Substitutions in an antibody Fv designed against a Xenorhabdus fimbrial operon regulator

The target is a fimbrial operon regulator from Xenorhabdus, or possibly one domain of it.

Target sequence: MNKNLSIAIGNRIRMRRRVLKLSMLSLSKSIGVSQPQLLRCEKGVRQISAAQLFRIAIVLDTPLEWFFTDCFLYFGDVAIPKKTIKNECMH

Starting Fv, numbered sequentially along each chain: VH: QVQLVQSGAEVKKPGSSVKVSCKASGGSLFNSGVSWVRQAPGQGLEWMGGINPLLDTINYAQKFQGRVTITADESTSTAYMELSSLRSEDTAVYYCARKQPGTRALAFWGQGTLVTVSS VL: DIQMTQSPSSLSASVGDRVTITCRASQSIDIFLNWYQQKPGKAPKLLIYAAYFLQSGVPSRFSGSGSGTDFTLTISSLQPEDFATYYCQQTIDTPSTFGQGTKVEIK

Predicted structure:
């Protein structure tokens, strides 16, 4: 389950970065990670912290919730109210 | 509260330059980009250019390339747009606008600065 | 440059009507489409960003849909304060470009 979520989020990061024509170098520099670390995040091999995903969303000019769009495929009918779900990076 | 306050209206002669300021009142431009958008009387909105300090980029619409310069002074939380070689067609209201972080949408707008170019 | 074409250029409607405004891009802009409302003598106000995300403080009667080239702004039940000009804007590519505007007038 967590591996599938990491793959889904990572794919969305790569999709957005490519649509915006940003290089791996540019994005990794902007969020303070190495290019190999970013590559592993995009492939879902490395988990992304909530703080890192927030920074990625800011740099990619994309609403944070967009990166989770494909994650719902793996949870089915999870009983979590949409309006009361807080962002994972904010406690 | 964060507000964008622009410099006052200006009347200019053809061939001169104008520099419009945009100050973030009660906040900073540091983590947010700024764009400049103009609107000729009775017409639509026209994007001129913008600065994104997170990506350290400045982009200009090709129509204004060579005539427009956008700068920002972080210490005063003020952005500037300078348009040179003014023509009568440059008569417009000039807006500064700040994007909402995490989007490319202009969520915060200054009050506008009327620049009139006439003989 | 990416051209943005709005339809209609103007419309007349009554309070309570459902209003639909469309915006077509000359090439795919993914979801990088924003909607703004502008009243005379005022700066534009952001309504919708990223095609379908509602800006904070904007009434839920406003909604956006679409991706790629065809986008729609819908006002489910028009209110007196909604008579204004509406603009779409693409932000995927430089220069960013706006539609020509749609004026919504009282019938």
């Amino acid at each position: 389950m967590n591996k599938n979520l990491s793959i889904a989020i990572g794919n969305r990061i790569r999709m957005r970065r490519r649509v915006l024509k940003l290089s791996m170098l540019s994005l990794s520099k902007s969020i303070g990670v190495s290019q190999p670390q970013l590559l592993r995040c995009e492939k879902g091999v490395r988990q992304i912290s909530a703080a890192q995903l927030f920074r990625i969303a800011i740099v990619l000019d994309t609403p944070l919730e967009w990166f989770f769009t494909d994650c719902f495929l793996y949870f089915g009918d999870v009983a979590i109210p949409k309006k009361t779900i807080k962002n994972e990076c904010m406690h | 509260q964060v507000q964008l306050v622009q410099s006052g209206a200006e009347v200019k002669k053809p061939g001169s330059s104008v520099k419009v300021s945009c100050k973030a009142s009660g906040g900073s431009l540091f983590n947010s980009g700024v764009s400049w958008v103009r609107q000729a009387p009775g017409q639509g909105l026209e994007w001129m250019g913008g600065i994104n300090p997170l990506l350290d980029t400045i982009n200009y619409a090709q129509k204004f390339q060579g005539r427009v310069t956008i700068t920002a002074d972080e210490s005063t939380s003020t952005a500037y747009m300078e348009l040179s070689s003014l023509r009568s067609e440059d008569t417009a209201v000039y807006y500064c606008a700040r994007k909402q972080p995490g989007t490319r949408a202009l969520a915060f707008w200054g009050q506008g600065t009327l620049v009139t170019v006439s003989s | 440059d990416i051209q943005m074409t709005q339809s209609p250029s103007s419309l007349s409607a009554s309070v309570g009507d459902r209003v639909t405004i469309t915006c077509r891009a000359s090439q795919s802009i993914d979801i990088f489409l924003n909607w703004y409302q502008q009243k005379p003598g005022k700066a534009p106000k952001l309504l919708i960003y990223a095609a379908y995300f509602l800006q904070s403080g904007v009434p839920s009667r406003f909604s956006g849909s679409g991706s790629g080239t065809d986008f729609t702004l819908t006002i489910s039940s028009l209110q007196p304060e909604d008579f204004a000009t509406y603009y779409c804007q693409q932000t995927i590519d430089t220069p960013s470009t706006f539609g020509q505007g749609t004026k919504v007038e009282i019938k």

All structures and effects on binding described here are inferred by computation, and none has been measured.

The first candidate carries light I31W, and its predicted affinity is lower than that of the starting design, which remains the template. Light Ile31, in CDR-L1, rests against target Trp66. With tryptophan the complex cannot be modelled reliably, so the cause is uncertain, although an indole may be too bulky for this space.

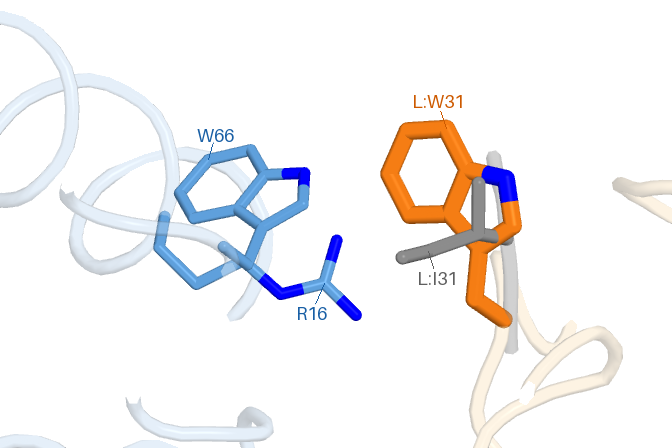
Light I31W is shown with target Arg16 and Trp66, with the old side chain in gray, the new one in orange and target residues in blue. In every panel, a dashed line is a polar contact in that particular model; the text follows the consensus of the predictions, so the two can differ.

Light A50I also ranks lower and is dropped. The methyl group of light Ala50, in CDR-L2, lies against target Pro63. The isoleucine variant has no dependable binding geometry, possibly because a branched side chain crowds this close approach.

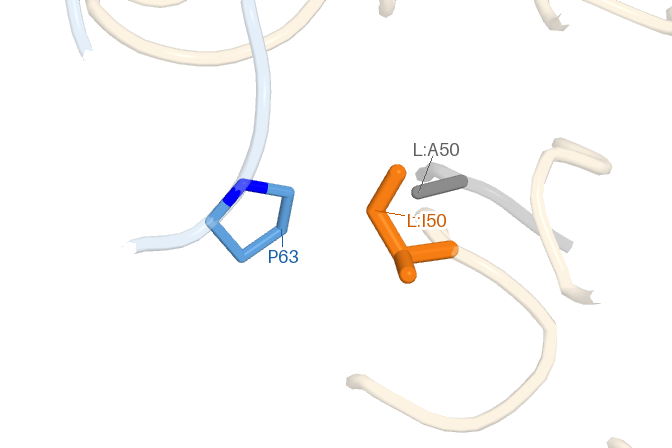
Light A50I is shown beside target Pro63.

Heavy T103S leaves predicted affinity about the same, and the template is unchanged. Threonine and serine at this CDR-H3 position both only graze target Asp61 and Thr62, suggesting that the threonine methyl contributes little.

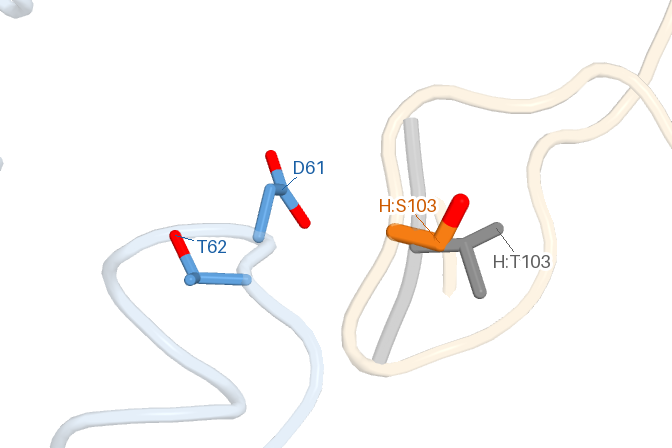
Heavy T103S is shown with target Asp61 and Thr62, with the old binder superposed on the new pose.

Heavy N52K, light I92Y and light D93N together are predicted to strengthen binding, and all three enter the template. In CDR-H2, heavy Asn52 has no stable contact, whereas the longer, cationic lysine forms a salt bridge with target Asp61 and a hydrogen bond to the backbone of target Val59. In CDR-L3, light Tyr92 preserves the packing against target Val19 and adds a hydrogen bond from its backbone to target Arg16. Light Asn93 brushes target Val19, where aspartate made no lasting contact.

The Fv also shifts on the target. Heavy Leu55 meets target Val59, while heavy Arg104 trades its salt bridge with target Asp61 for a backbone hydrogen bond and approaches the like-charged target Arg16. Light Asp30 loses its salt bridge to target Arg16, and light Phe32 leaves target Leu20. The gain cannot be assigned to any one substitution.

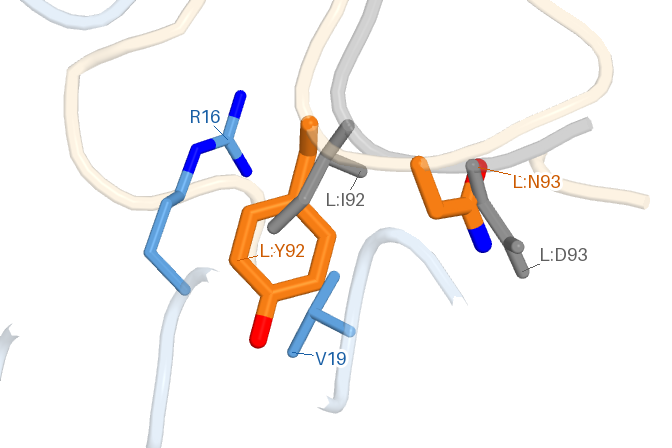
Light I92Y and D93N are shown with target Arg16 and Val19, with the old binder superposed on the new pose.

With light D30L and Y52F, predicted affinity is far lower, and neither is kept. In the template, light Asp30 of CDR-L1 hydrogen bonds to target Trp66, while light Tyr52 of CDR-L2 scarcely reaches target Cys89. A leucine side chain cannot make that hydrogen bond, which is a plausible cause, but the candidate yields no trustworthy structure and the two effects are not separated.

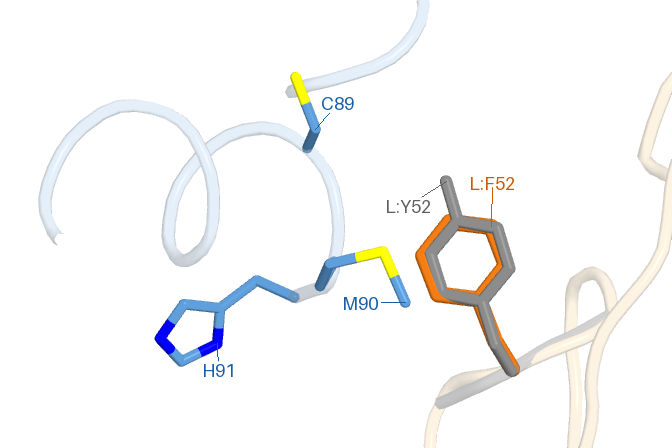
Light Y52F is shown with target Cys89, Met90 and His91, with the variant placed on the earlier design's pose.

The pairing of light F32I and Y92S is computed to be strongly unfavorable and is discarded. Light Phe32, in CDR-L1, packs against target Arg16, Thr62 and Trp66, and light Tyr92 covers target Val19. Replacing both rings with smaller side chains probably removes much of this packing, though the new contacts cannot be modelled with confidence.

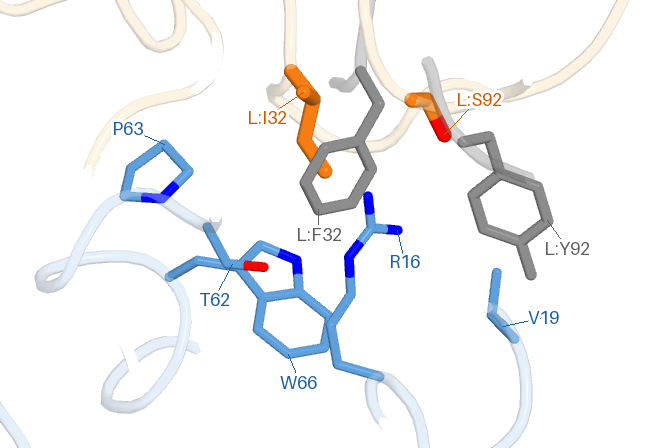
Light F32I and Y92S are shown with target Arg16, Val19, Thr62, Pro63 and Trp66.

Light F53K is expected to enhance affinity and joins the template. Light Phe53, in CDR-L2, lies on target Pro63 and Glu65 in the starting design, but by this stage rests against target His91. Lysine instead forms a salt bridge with target Glu65, suggesting that a complementary charge serves better here than a ring on the target's terminal residue.

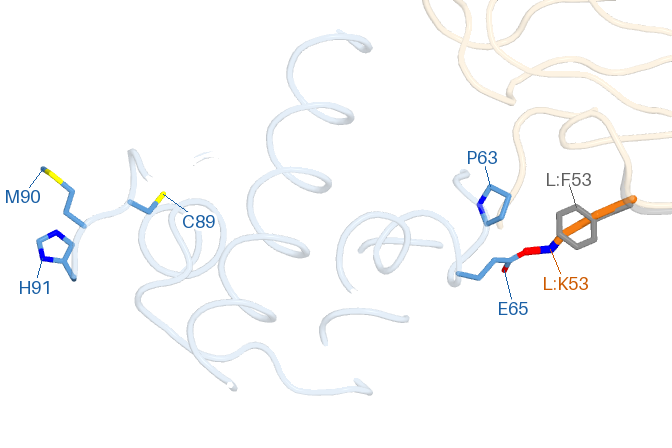
Light F53K is shown with target Pro63, Glu65, Cys89, Met90 and His91.

Heavy G102A ranks level with the template, which keeps glycine. Either residue at this CDR-H3 position makes a backbone-to-backbone hydrogen bond with target Thr62, so an added methyl appears to be tolerated without benefit.

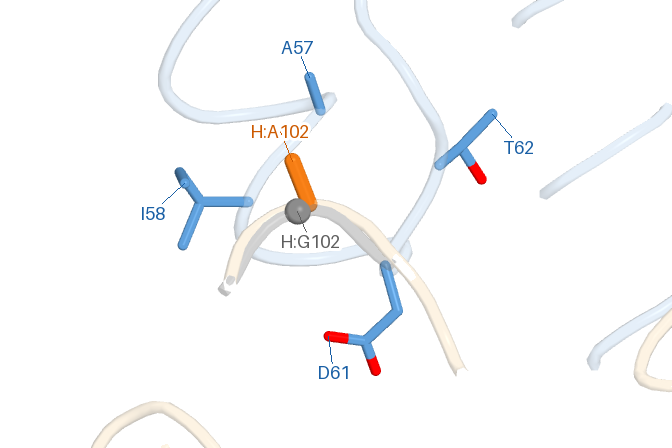
Heavy G102A is shown with target Ala57, Ile58, Asp61 and Thr62.

Light Y92N is predicted to weaken binding and is not retained. Asparagine keeps the backbone hydrogen bond to target Arg16 and adds another hydrogen bond to that residue, but the packing against target Val19 disappears. The new polar contact apparently does not repay the loss of nonpolar surface.

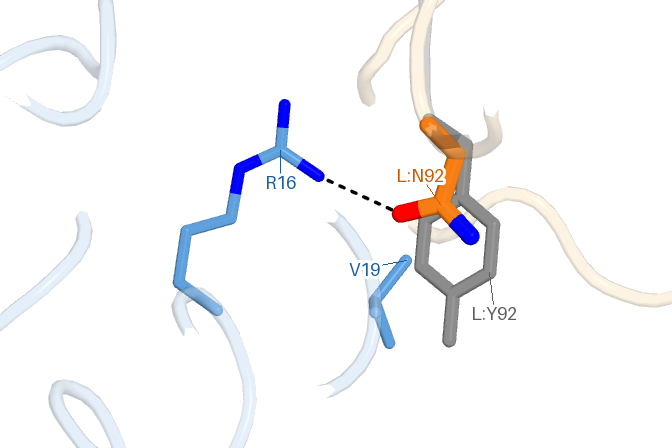
Light Y92N is shown with target Arg16 and Val19.

For heavy R104W, predicted affinity is essentially unchanged, and arginine stays. Heavy Arg104, in CDR-H3, lies against target Leu20 and Asp61 and pairs with the latter's backbone, but sits near the positive charge of target Arg16. Tryptophan removes that juxtaposition, spreads over target Ile58, Asp61, Thr62 and Pro63, and hydrogen bonds to the backbone of target Thr62. Heavy Gly102 meanwhile loses its own bond to that threonine, so gains and losses may cancel.

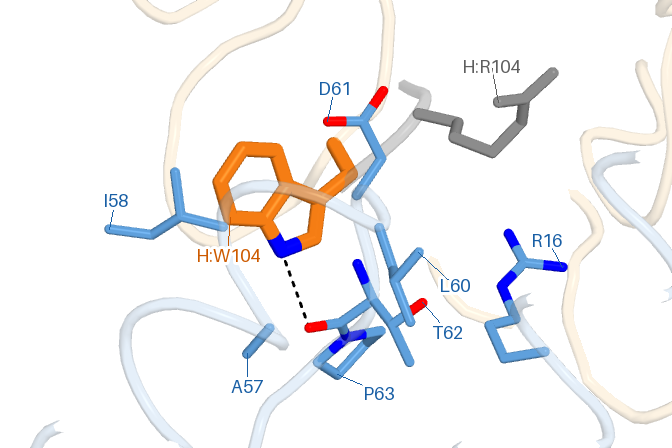
Heavy R104W is shown with target Arg16, Ala57, Ile58, Leu60, Asp61, Thr62 and Pro63.

Light Y92F is computed to be neutral and is not adopted. Phenylalanine retains both the backbone bond to target Arg16 and the packing against target Val19, and elsewhere the backbone of heavy Leu55 gains a hydrogen bond to target Ser26. Taken with the asparagine result, this suggests that the ring matters and the hydroxyl is dispensable.

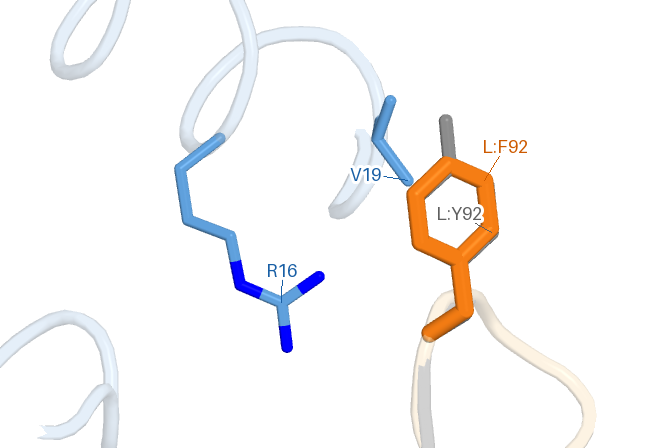
Light Y92F is shown with target Arg16 and Val19.

A candidate combining heavy G102P, light A50G and light N93K ranks lower, so the template stands. Heavy Pro102 keeps the backbone bond to target Thr62 and adds packing against target Ala57, Ile58, Thr62 and Pro63. Light Lys93 lies against target Val19, which asparagine only skims. However, light Gly50 gives up a marginal contact with target Pro63, and heavy Arg104 loses its packing against target Leu20 and its backbone bond with target Asp61. These losses may outweigh the added packing, but no single substitution can be blamed.

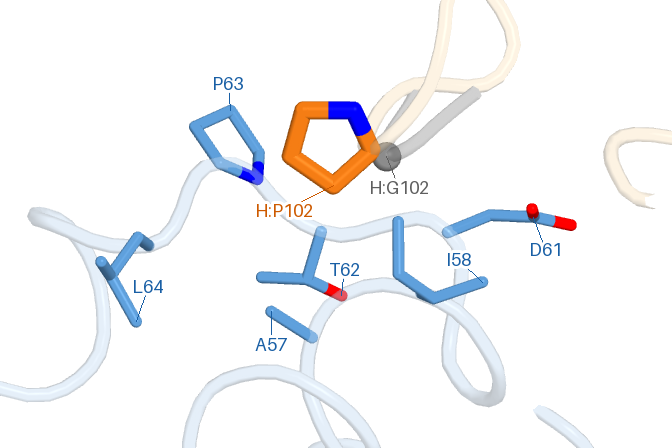
Heavy G102P is shown with target Ala57, Ile58, Asp61, Thr62, Pro63 and Leu64.

Heavy L55A with light F32H is expected to reduce affinity greatly, and both are rejected. Heavy Leu55, in CDR-H2, sits against target Leu22 and Val59, whereas alanine only just reaches target Leu22 and Ser26. Light His32 still contacts target Arg16 and Trp66 but no longer target Thr62. Each substitution reduces hydrophobic surface, and either or both could account for the decline.

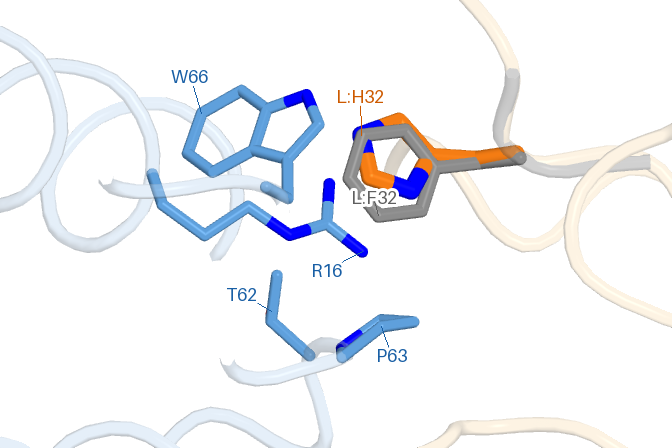
Light F32H is shown with target Arg16, Thr62, Pro63 and Trp66.

Heavy L55D, light F32G and light Y92F together rank far lower and are set aside. No reliable complex emerges. Since light Y92F alone is neutral, suspicion falls on the other two: aspartate would bring a charge to hydrophobic target Leu22 and Val59, and glycine removes the ring that meets target Arg16, Thr62 and Trp66.

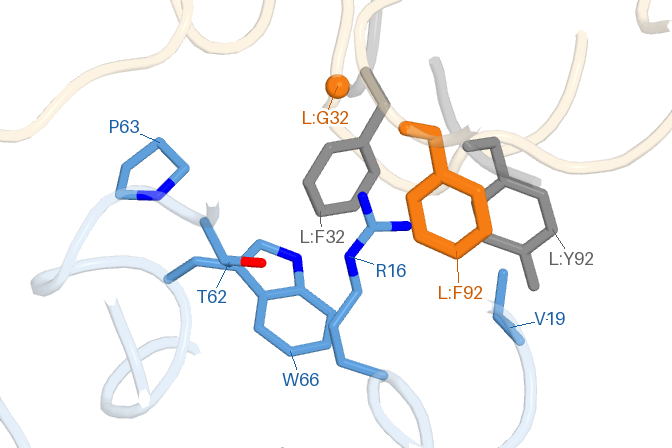
Light Y92F and F32G are shown with target Arg16, Val19, Thr62, Pro63 and Trp66.

With heavy Q100L, predicted affinity is higher, and this candidate becomes the template. Neither glutamine nor leucine at this CDR-H3 position makes a persistent target contact, and heavy Arg104 loses its backbone bond with target Asp61. The contacts do not explain the improvement.

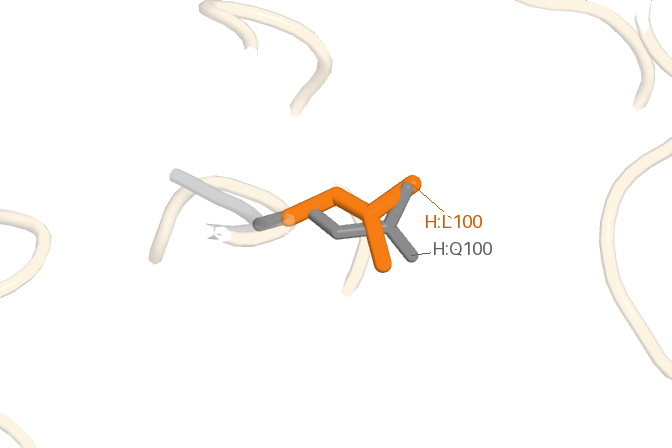
Heavy Q100L is shown, with no target residue near enough to draw.

Heavy R104K with light Y52N makes no appreciable difference to predicted binding, and neither is carried forward. Heavy Lys104 keeps the packing against target Leu20 and Asp61, forms a salt bridge with the latter and avoids the close approach to target Arg16. Light Asn52 loses the tyrosine's faint contact with target Glu65. The seemingly better charge arrangement brings no net gain in this pairing.

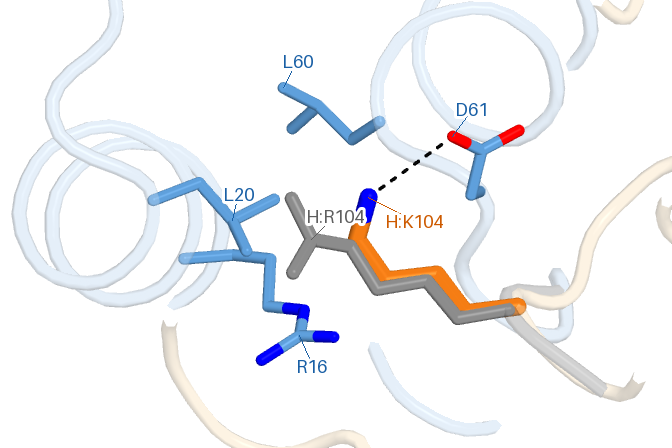
Heavy R104K is shown with target Arg16, Leu20, Leu60 and Asp61, with the old binder superposed on the new pose.

The combination of heavy N31D and light P95I is computed to be favorable, and both pass into the template. Neither position, in CDR-H1 and CDR-L3 respectively, holds a stable target contact before or after. Light Thr94, however, now packs against target Leu20 and Lys21. Replacing the adjacent proline may let the loop settle onto the target, though the substitutions are not tested separately.

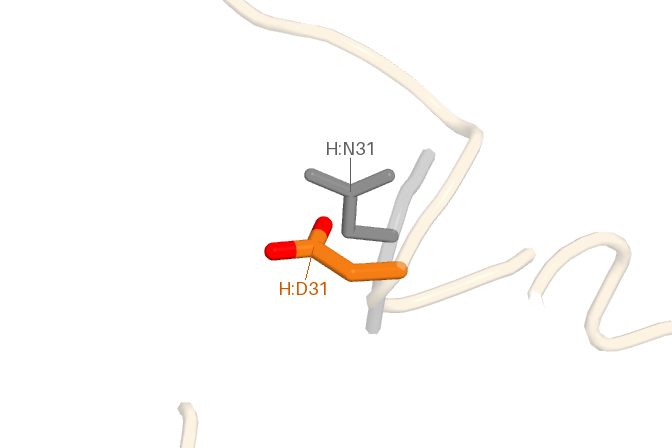
Heavy N31D is shown with the old binder superposed on the new pose and no target residue near enough to draw.

Heavy K52I ranks about the same as the template, which retains lysine. Isoleucine loses the salt bridge to target Asp61 and the hydrogen bond to target Val59, and heavy Leu55 also leaves that valine. In possible compensation, the backbone of heavy Thr103 bonds to target Asp61, light Ile31 meets target Pro63, and light Tyr52 hydrogen bonds to target Glu65. The lysine's contacts thus appear replaceable.

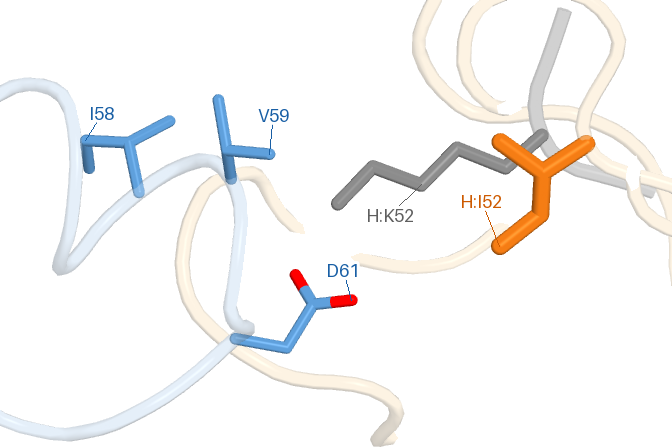
Heavy K52I is shown with target Ile58, Val59 and Asp61.

The best design overall carries heavy N31D, N52K and Q100L with light F53K, I92Y, D93N and P95I. Its predicted affinity is far higher than that of the starting design, and its interface is modelled with confidence.

Final sequence: VH: QVQLVQSGAEVKKPGSSVKVSCKASGGSLFDSGVSWVRQAPGQGLEWMGGIKPLLDTINYAQKFQGRVTITADESTSTAYMELSSLRSEDTAVYYCARKLPGTRALAFWGQGTLVTVSS VL: DIQMTQSPSSLSASVGDRVTITCRASQSIDIFLNWYQQKPGKAPKLLIYAAYKLQSGVPSRFSGSGSGTDFTLTISSLQPEDFATYYCQQTYNTISTFGQGTKVEIK

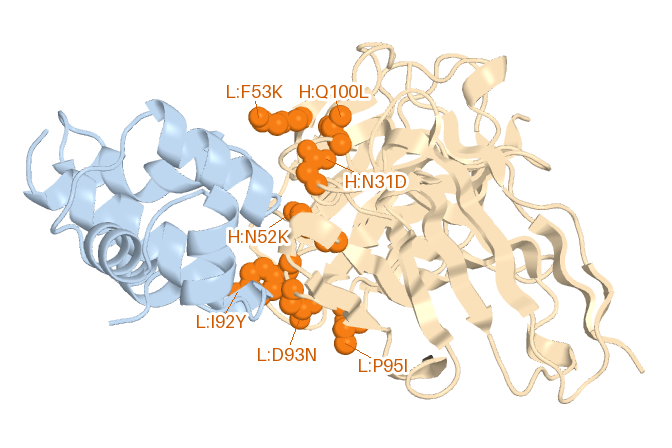
The whole final complex is shown with the target in pale blue, the binder in pale orange and side chains that differ from the start as orange spheres.

Against this target, the predictions favor hydrophobic packing supported by complementary charges. On the light chain, they favor Phe32 against target Arg16, Thr62 and Trp66, Ile31 and a hydrogen-bonding Asp30 at target Trp66, an aromatic residue at position 92 over target Val19, Lys53 opposite target Glu65, and Thr94 on target Leu20 and Lys21. On the heavy chain, Leu55 covers target Leu22 and Val59, glycine or alanine at position 102 pairs with the backbone of target Thr62, and Lys52, Lys99 and Arg104 surround target Asp61, although heavy positions 52 and 104 each tolerate an uncharged replacement. Heavy Leu100 is favored without any steady contact.

The predictions disfavor bulkier side chains at light positions 31 and 50 and a small polar residue at light position 92. On the evidence of combined substitutions only, they also argue against replacing light Asp30 with a nonpolar residue, and against making light Phe32 or heavy Leu55 smaller or more polar.